Interviewer: What is the target?

Designer: It is the bacterial protein annotated as twitching motility protein PilT, possibly just one domain of it. The binder is a nanobody of 123 residues, and its site is a mostly helical surface that mixes hydrophobic and charged side chains.

Interviewer: The target sequence is: MILLDTHTWVWWLTHPEKVSLSAQQTIKQATKEGEVGISAISCWEVAMLVAKGRLGFSVDVEAWVEKALSLGEMKLLELTPQIAIRATRLPGDFHGDPADRFLISTAMTHGIVLVTKDEAIHKYPHCRSIW

The starting nanobody is: QVQLVESGGGLVQAGGSLRLSCAASGAISSIKLMTWFRQAPGKEREFVAAVQVLFDAATYLPSVKGRFTISRDNAKNTVYLQMSSLKPEDTAVYYCGGSKLLYSREVEDYDYWGQGTQVTVSS

The predicted pose of the binder on its target:
Amino acid sequence: MILLDTHTWVWWLTHPEKVSLSAQQTIKQATKEGEVGISAISCWEVAMLVAKGRLGFSVDVEAWVEKALSLGEMKLLELTPQIAIRATRLPGDFHGDPADRFLISTAMTHGIVLVTKDEAIHKYPHCRSIW
Amino acid sequence: QVQLVESGGGLVQAGGSLRLSCAASGAISSIKLMTWFRQAPGKEREFVAAVQVLFDAATYLPSVKGRFTISRDNAKNTVYLQMSSLKPEDTAVYYCGGSKLLYSREVEDYDYWGQGTQVTVSS
Repeated sequence: MILLDTHTWVWWLTHPEKVSLSAQQTIKQATKEGEVGISAISCWEVAMLVAKGRLGFSVDVEAWVEKALSLGEMKLLELTPQIAIRATRLPGDFHGDPADRFLISTAMTHGIVLVTKDEAIHKYPHCRSIW
Repeated sequence: QVQLVESGGGLVQAGGSLRLSCAASGAISSIKLMTWFRQAPGKEREFVAAVQVLFDAATYLPSVKGRFTISRDNAKNTVYLQMSSLKPEDTAVYYCGGSKLLYSREVEDYDYWGQGTQVTVSS
């Protein structure tokens, strides 16, 4: 299983050419092996971007999320109390926004790779990440 | 069983237009991506344009962007390639491909293929 960050999830479904070749191969392999993980925090992030006018779809954001999660390879990962608390206690130095901390915490708790373009996450040594 | 049937190819003068169709039938529910490829004599099969079935995300080969438009009619299970401002270098056999993946430009990632339709652009 892999975890997509919010931008990678949206790009893969709407603008796949923006996803790097390495990330595409990783996502294709995870699809064949059964599971592409999506965090519940990414659902919140997409909704916030739509509310702020920074992201738009031809349908309501709730319908978009429902359709995206209906894909059989997409597995929703819950934001558990454990993951939420660990997001405040990440080892080392990471000063990213709350959504990035939740995504890192989710990836580390499940022992999975985070697919992200974010350079700050790539420089963070305690979370495996790919682009 | 999935069948993809292309139509709409032909001979056209440079600057002209053609509309290709790819009708999909059979057990098509697993197809997530519909793509046009083309193959000129002596060349490898090349990605032209793709449309993702669920989200209608369209992607294009850079040399055709702005001239070609891929679209879908969900009710007819048909994908179209509207080709405008055609050039002699667009001459090729155009193939419709169907994939179970959400996106790929690689020929080997396509599970279903049509027979092809010839497009010839004269100068």

How should we read the results?

Designer: Every structure, and every gain, loss or lack of change, is computed rather than measured. Each trial makes one replacement in the reference, meaning the best design so far. Numbering runs sequentially along each chain, with no antibody scheme.

Interviewer: How does the starting design sit on the site?

Designer: From CDR1, K32 forms a salt bridge with the target's E73. In CDR2, L54 and F55 rest on the target's stretch from W64 to L71, with F55 also reaching L13, while A57 and T59 lie against its T14, P16 and E17. CDR3 covers the target's W12, P16, Q24, K28 and L71.

Interviewer: The first trial is Q52V, in CDR2. What happens?

Designer: It gives a predicted loss. The glutamine has no steady contact with the target, and valine only grazes the target's L13, which the binder's L102 now also touches. Valine cannot hydrogen bond through its side chain, so this spot may be better suited to a polar group.

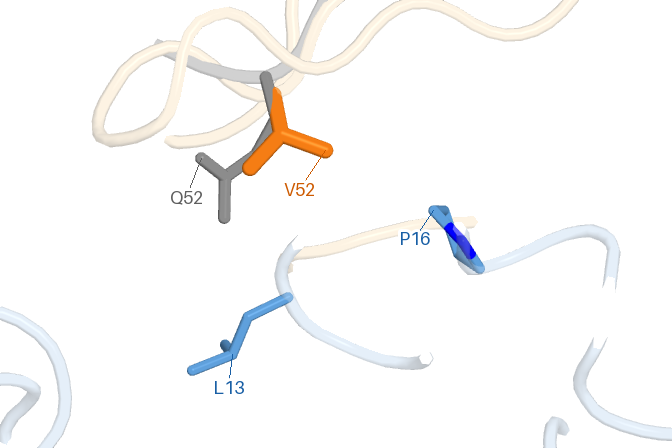
Q52V near the target's L13 and P16, with the old side chain in gray, the new one in orange and target residues in blue. In every panel, a dashed line is a polar contact in that particular model; the description keeps to bonds found in a majority of the models.

Interviewer: What about Y103E, in CDR3?

Designer: The predicted loss is large. Tyrosine lies against the target's W12, P16 and Q24, whereas with glutamate the binder has no reliable placement. A flexible, charged side chain is probably a poor substitute for a flat ring against tryptophan and proline.

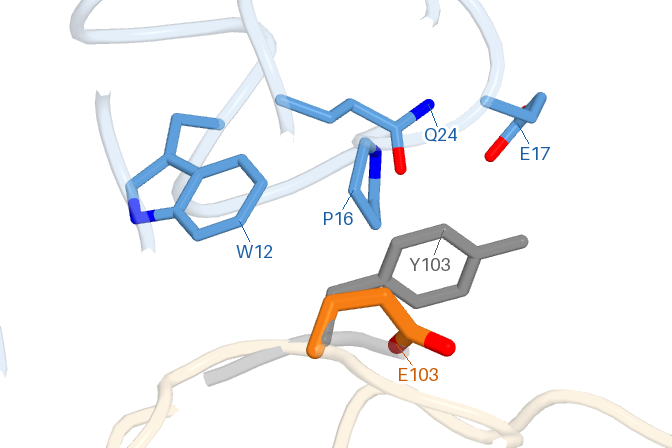
Y103E with the target's W12, P16, E17 and Q24.

Interviewer: And F55I, back in CDR2?

Designer: That also brings a large predicted loss. Phenylalanine nestles among the target's L13, W64, K67 and A68, and the isoleucine variant cannot be docked with confidence. Isoleucine is hydrophobic too, so the ring's reach and shape seem to matter.

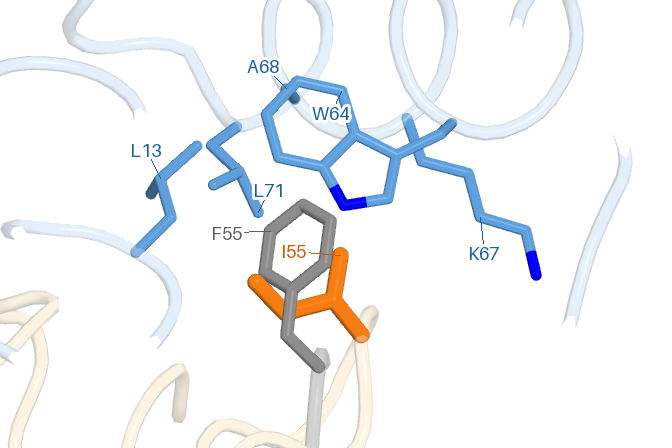
F55I among the target's L13, W64, K67, A68 and L71.

Interviewer: How does F55E fare at the same position?

Designer: A large loss is predicted, again with no dependable model of the complex. Although the target's K67 is nearby, glutamate gives up the ring and would bring a charge into largely nonpolar surroundings, which is likely to be costly.

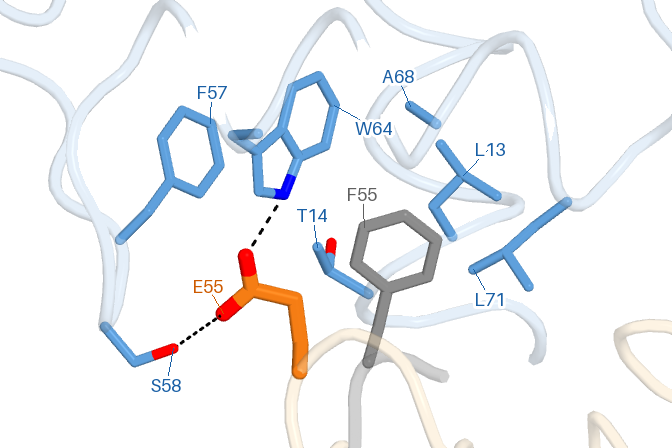
F55E with surrounding target residues, including L13, W64, A68 and L71.

Interviewer: What does L102F do in CDR3?

Designer: It produces a large predicted loss. Leucine contacts the target's W12 and L71. Phenylalanine keeps both and adds L13, while the binder's Q52 gains a hydrogen bond to the target's W12 backbone. Those contacts don't explain the loss, though the ring may fit the space less well.

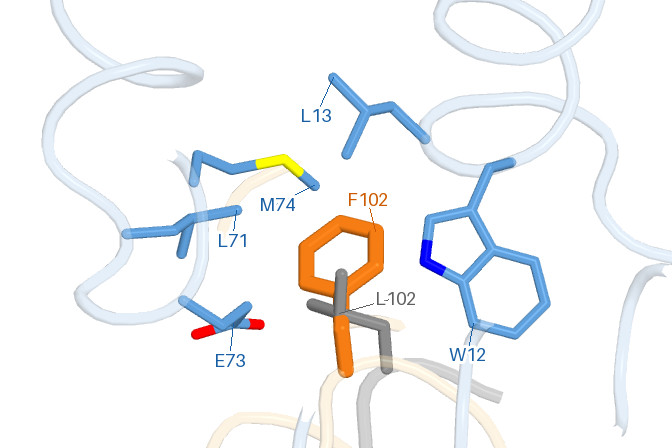
L102F beside the target's W12, L13, L71, E73 and M74.

Interviewer: Suppose F55 gains a hydroxyl, as F55Y?

Designer: The result is a predicted loss, milder than with isoleucine or glutamate. Tyrosine retains the ring's packing and hydrogen bonds to the target's backbone at W64 and A68. Elsewhere, the binder's Q52 bonds to the L13 backbone, its L54 backbone bonds to K67, and its L102 reaches E73, while its T59 leaves E17. Perhaps the new bonds fail to repay the cost of burying a hydroxyl.

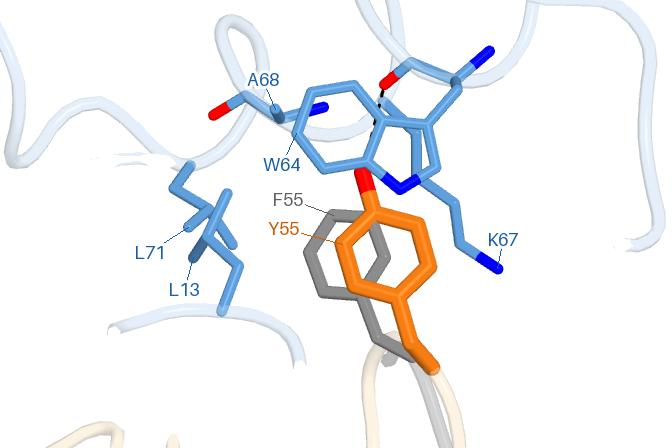
F55Y among the target's L13, W64, K67, A68 and L71.

Interviewer: And removing a hydroxyl, with Y103F?

Designer: The prediction is essentially unchanged, so the starting design remains the reference. Phenylalanine covers the target's W12, P16 and Q24 just as tyrosine does. The binder's T59 loses P16 and E17, while its L54 backbone bonds to K67 and its D109 pairs with the target's K32. The ring appears to do the work at position 103.

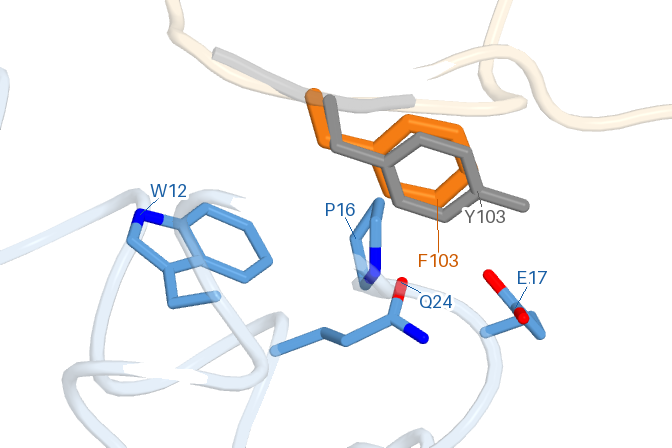
Y103F with the target's W12, P16, E17 and Q24.

Interviewer: What comes of L54W, in CDR2?

Designer: Neither a gain nor a loss is predicted, and it is not carried forward. Tryptophan keeps leucine's contacts with the target's K67 and L71 and adds W64. The binder's K32 and F55 pick up contacts with L71, but its L102 trades W12 for G72. Extra bulk seems to be tolerated here without helping.

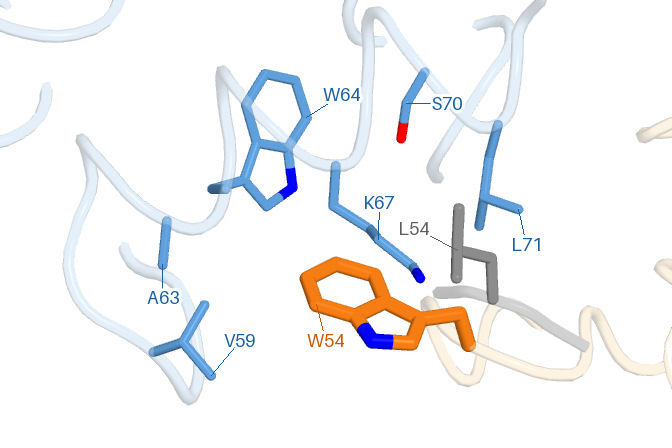
L54W with nearby target residues, including W64, K67 and L71.

Interviewer: How about K32R, in CDR1?

Designer: This is a predicted gain, and it becomes the reference. Arginine preserves lysine's salt bridge with the target's E73, and the binder's Q52 gains a hydrogen bond to the target's W12 backbone. Arginine's broad, flat charged group may engage the carboxylate more favorably, though the contacts alone don't establish that.

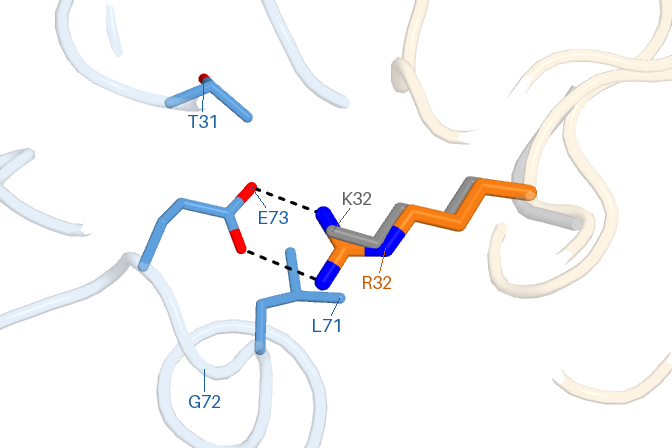
K32R near the target's T31, L71, G72 and E73.

Interviewer: With R32 in place, what does D109W do in CDR3?

Designer: It leads to a large predicted loss. Aspartate forms a salt bridge with the target's K28, and with tryptophan no convincing pose emerges. Losing the negative charge is a plausible cause, although this trial cannot separate that from the added bulk.

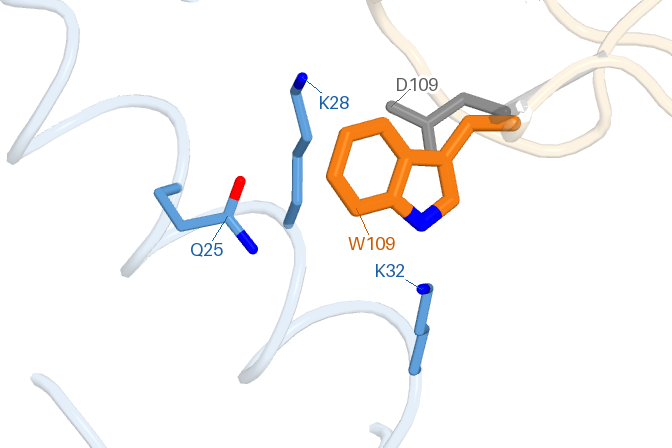
D109W laid onto the earlier design's pose, with the target's Q25, K28 and K32.

Interviewer: What is the outcome of L102D?

Designer: Here too the predicted loss is large. Aspartate still touches the target's W12 but no longer L71, even as the binder's Q52 meets P16 and its L101 meets the target's K32. A short, charged side chain probably cannot span this hydrophobic patch. Taken with the phenylalanine result, that suggests both size and nonpolar character count.

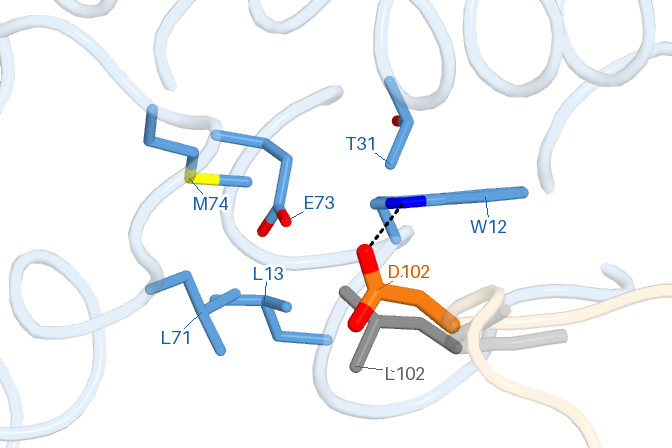
L102D with nearby target residues, including W12, L13, L71 and E73.

Interviewer: And D109N, swapping the acid for an amide?

Designer: It comes out as a large predicted loss. The salt bridge with the target's K28 dwindles to a glancing contact. Because asparagine is nearly the same size as aspartate, this points to the charge as what matters.

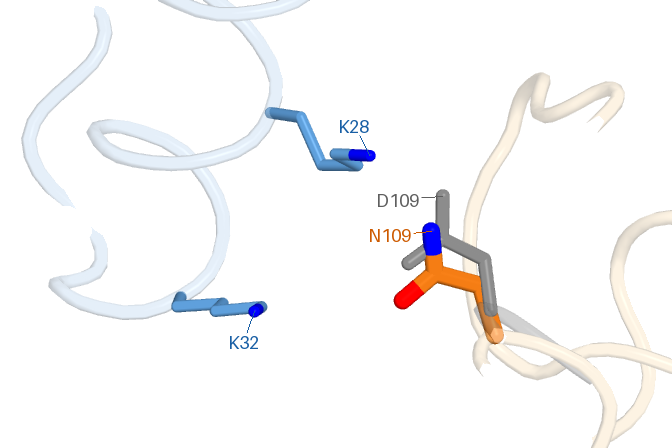
D109N facing the target's K28 and K32.

Interviewer: What happens with L54P?

Designer: A gain is predicted, so P54 joins R32 in the reference. In the R32 design, L54 packs against the target's K67 and L71 and has a backbone hydrogen bond to K67. Proline keeps that bond and the L71 contact but drops the K67 packing, and the binder's Q52 loses its bond to W12. The contacts don't account for the gain. Proline may hold CDR2 in a suitable shape, which would be consistent with tryptophan's extra surface bringing no benefit.

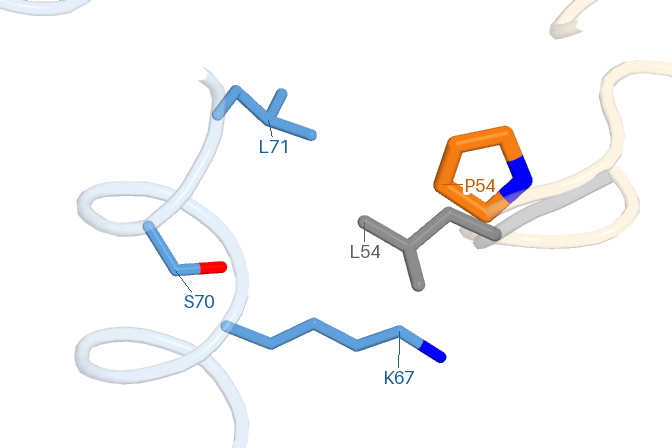
L54P beside the target's K67, S70 and L71.

Interviewer: How does D109Y compare with that reference?

Designer: It shows a large predicted loss, with the binder's position left uncertain. Tyrosine can hydrogen bond, but it cannot replace aspartate's salt bridge to the target's K28. Tryptophan, asparagine and tyrosine differ widely, yet all lack the charge, which is the simplest explanation for their losses.

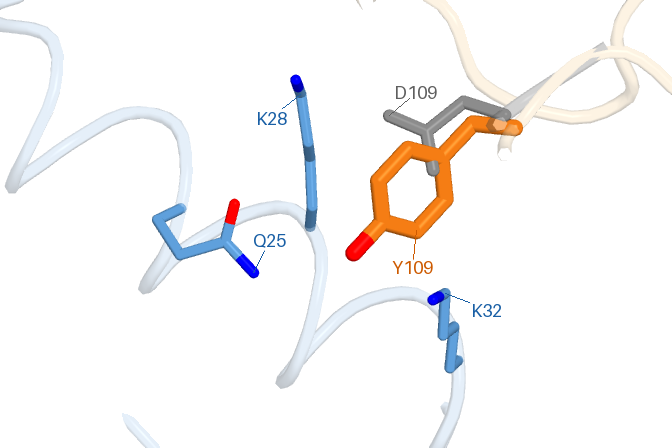
D109Y laid onto the earlier design's pose, with the target's Q25, K28 and K32.

Interviewer: What about Y103S?

Designer: The predicted loss is large, and no trustworthy pose remains. Serine offers a hydroxyl but is presumably too small to cover the target's W12, P16 and Q24 as tyrosine does. That agrees with the glutamate and phenylalanine trials: the ring seems necessary and the hydroxyl dispensable.

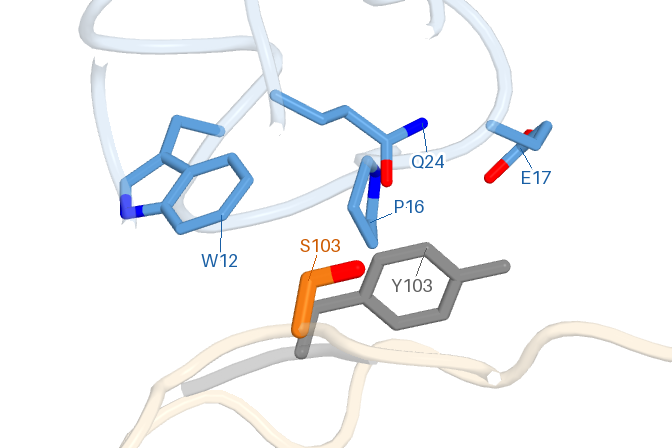
Y103S with the target's W12, P16, E17 and Q24.

Interviewer: And Q52N?

Designer: It yields a predicted gain and is kept. In the reference, glutamine only brushes the target's W12 and L13. Asparagine hydrogen bonds to the L13 backbone, and the binder's D109 adds a salt bridge with the target's K32. The shorter side chain probably places its amide well for a bond that valine could not make.

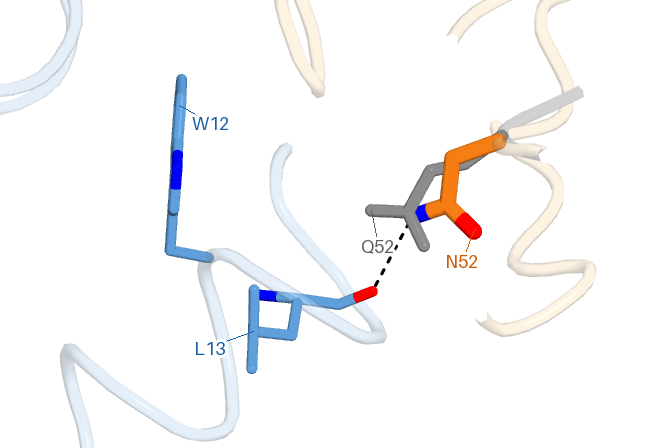
Q52N next to the target's W12 and L13.

Interviewer: Which design is best overall?

Designer: The one carrying K32R, L54P and Q52N. It shows a large predicted gain over the start and has a confidently modelled interface, though whether it really binds is unknown.

Its sequence is: QVQLVESGGGLVQAGGSLRLSCAASGAISSIRLMTWFRQAPGKEREFVAAVNVPFDAATYLPSVKGRFTISRDNAKNTVYLQMSSLKPEDTAVYYCGGSKLLYSREVEDYDYWGQGTQVTVSS

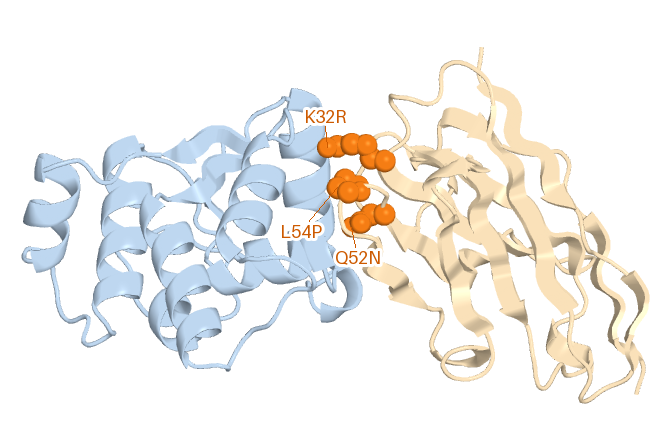
The whole final complex, with the target in pale blue, the binder in pale orange and the side chains that differ from the start as orange spheres.

Interviewer: So what does this target want from a binder?

Designer: The predictions favor a closely fitted hydrophobic core. That means phenylalanine at binder position 55 against the target's L13, W64, K67 and A68, leucine at 102 against W12 and L71, and tyrosine or phenylalanine at 103 against W12, P16 and Q24.

Around that core they favor complementary charges, with aspartate at 109 facing the target's K28 and K32, and arginine at 32 facing its E73. In CDR2 they prefer asparagine at 52, bonded to the target's L13 backbone, and proline at 54 against its L71.

They argue against putting acids in the core, removing the ring at 55 or 103, adding a hydroxyl at 55, enlarging 102 to phenylalanine, using valine at 52 or giving up the charge at 109. Extra contacts alone are a poor guide here, since several replacements add them without any predicted gain.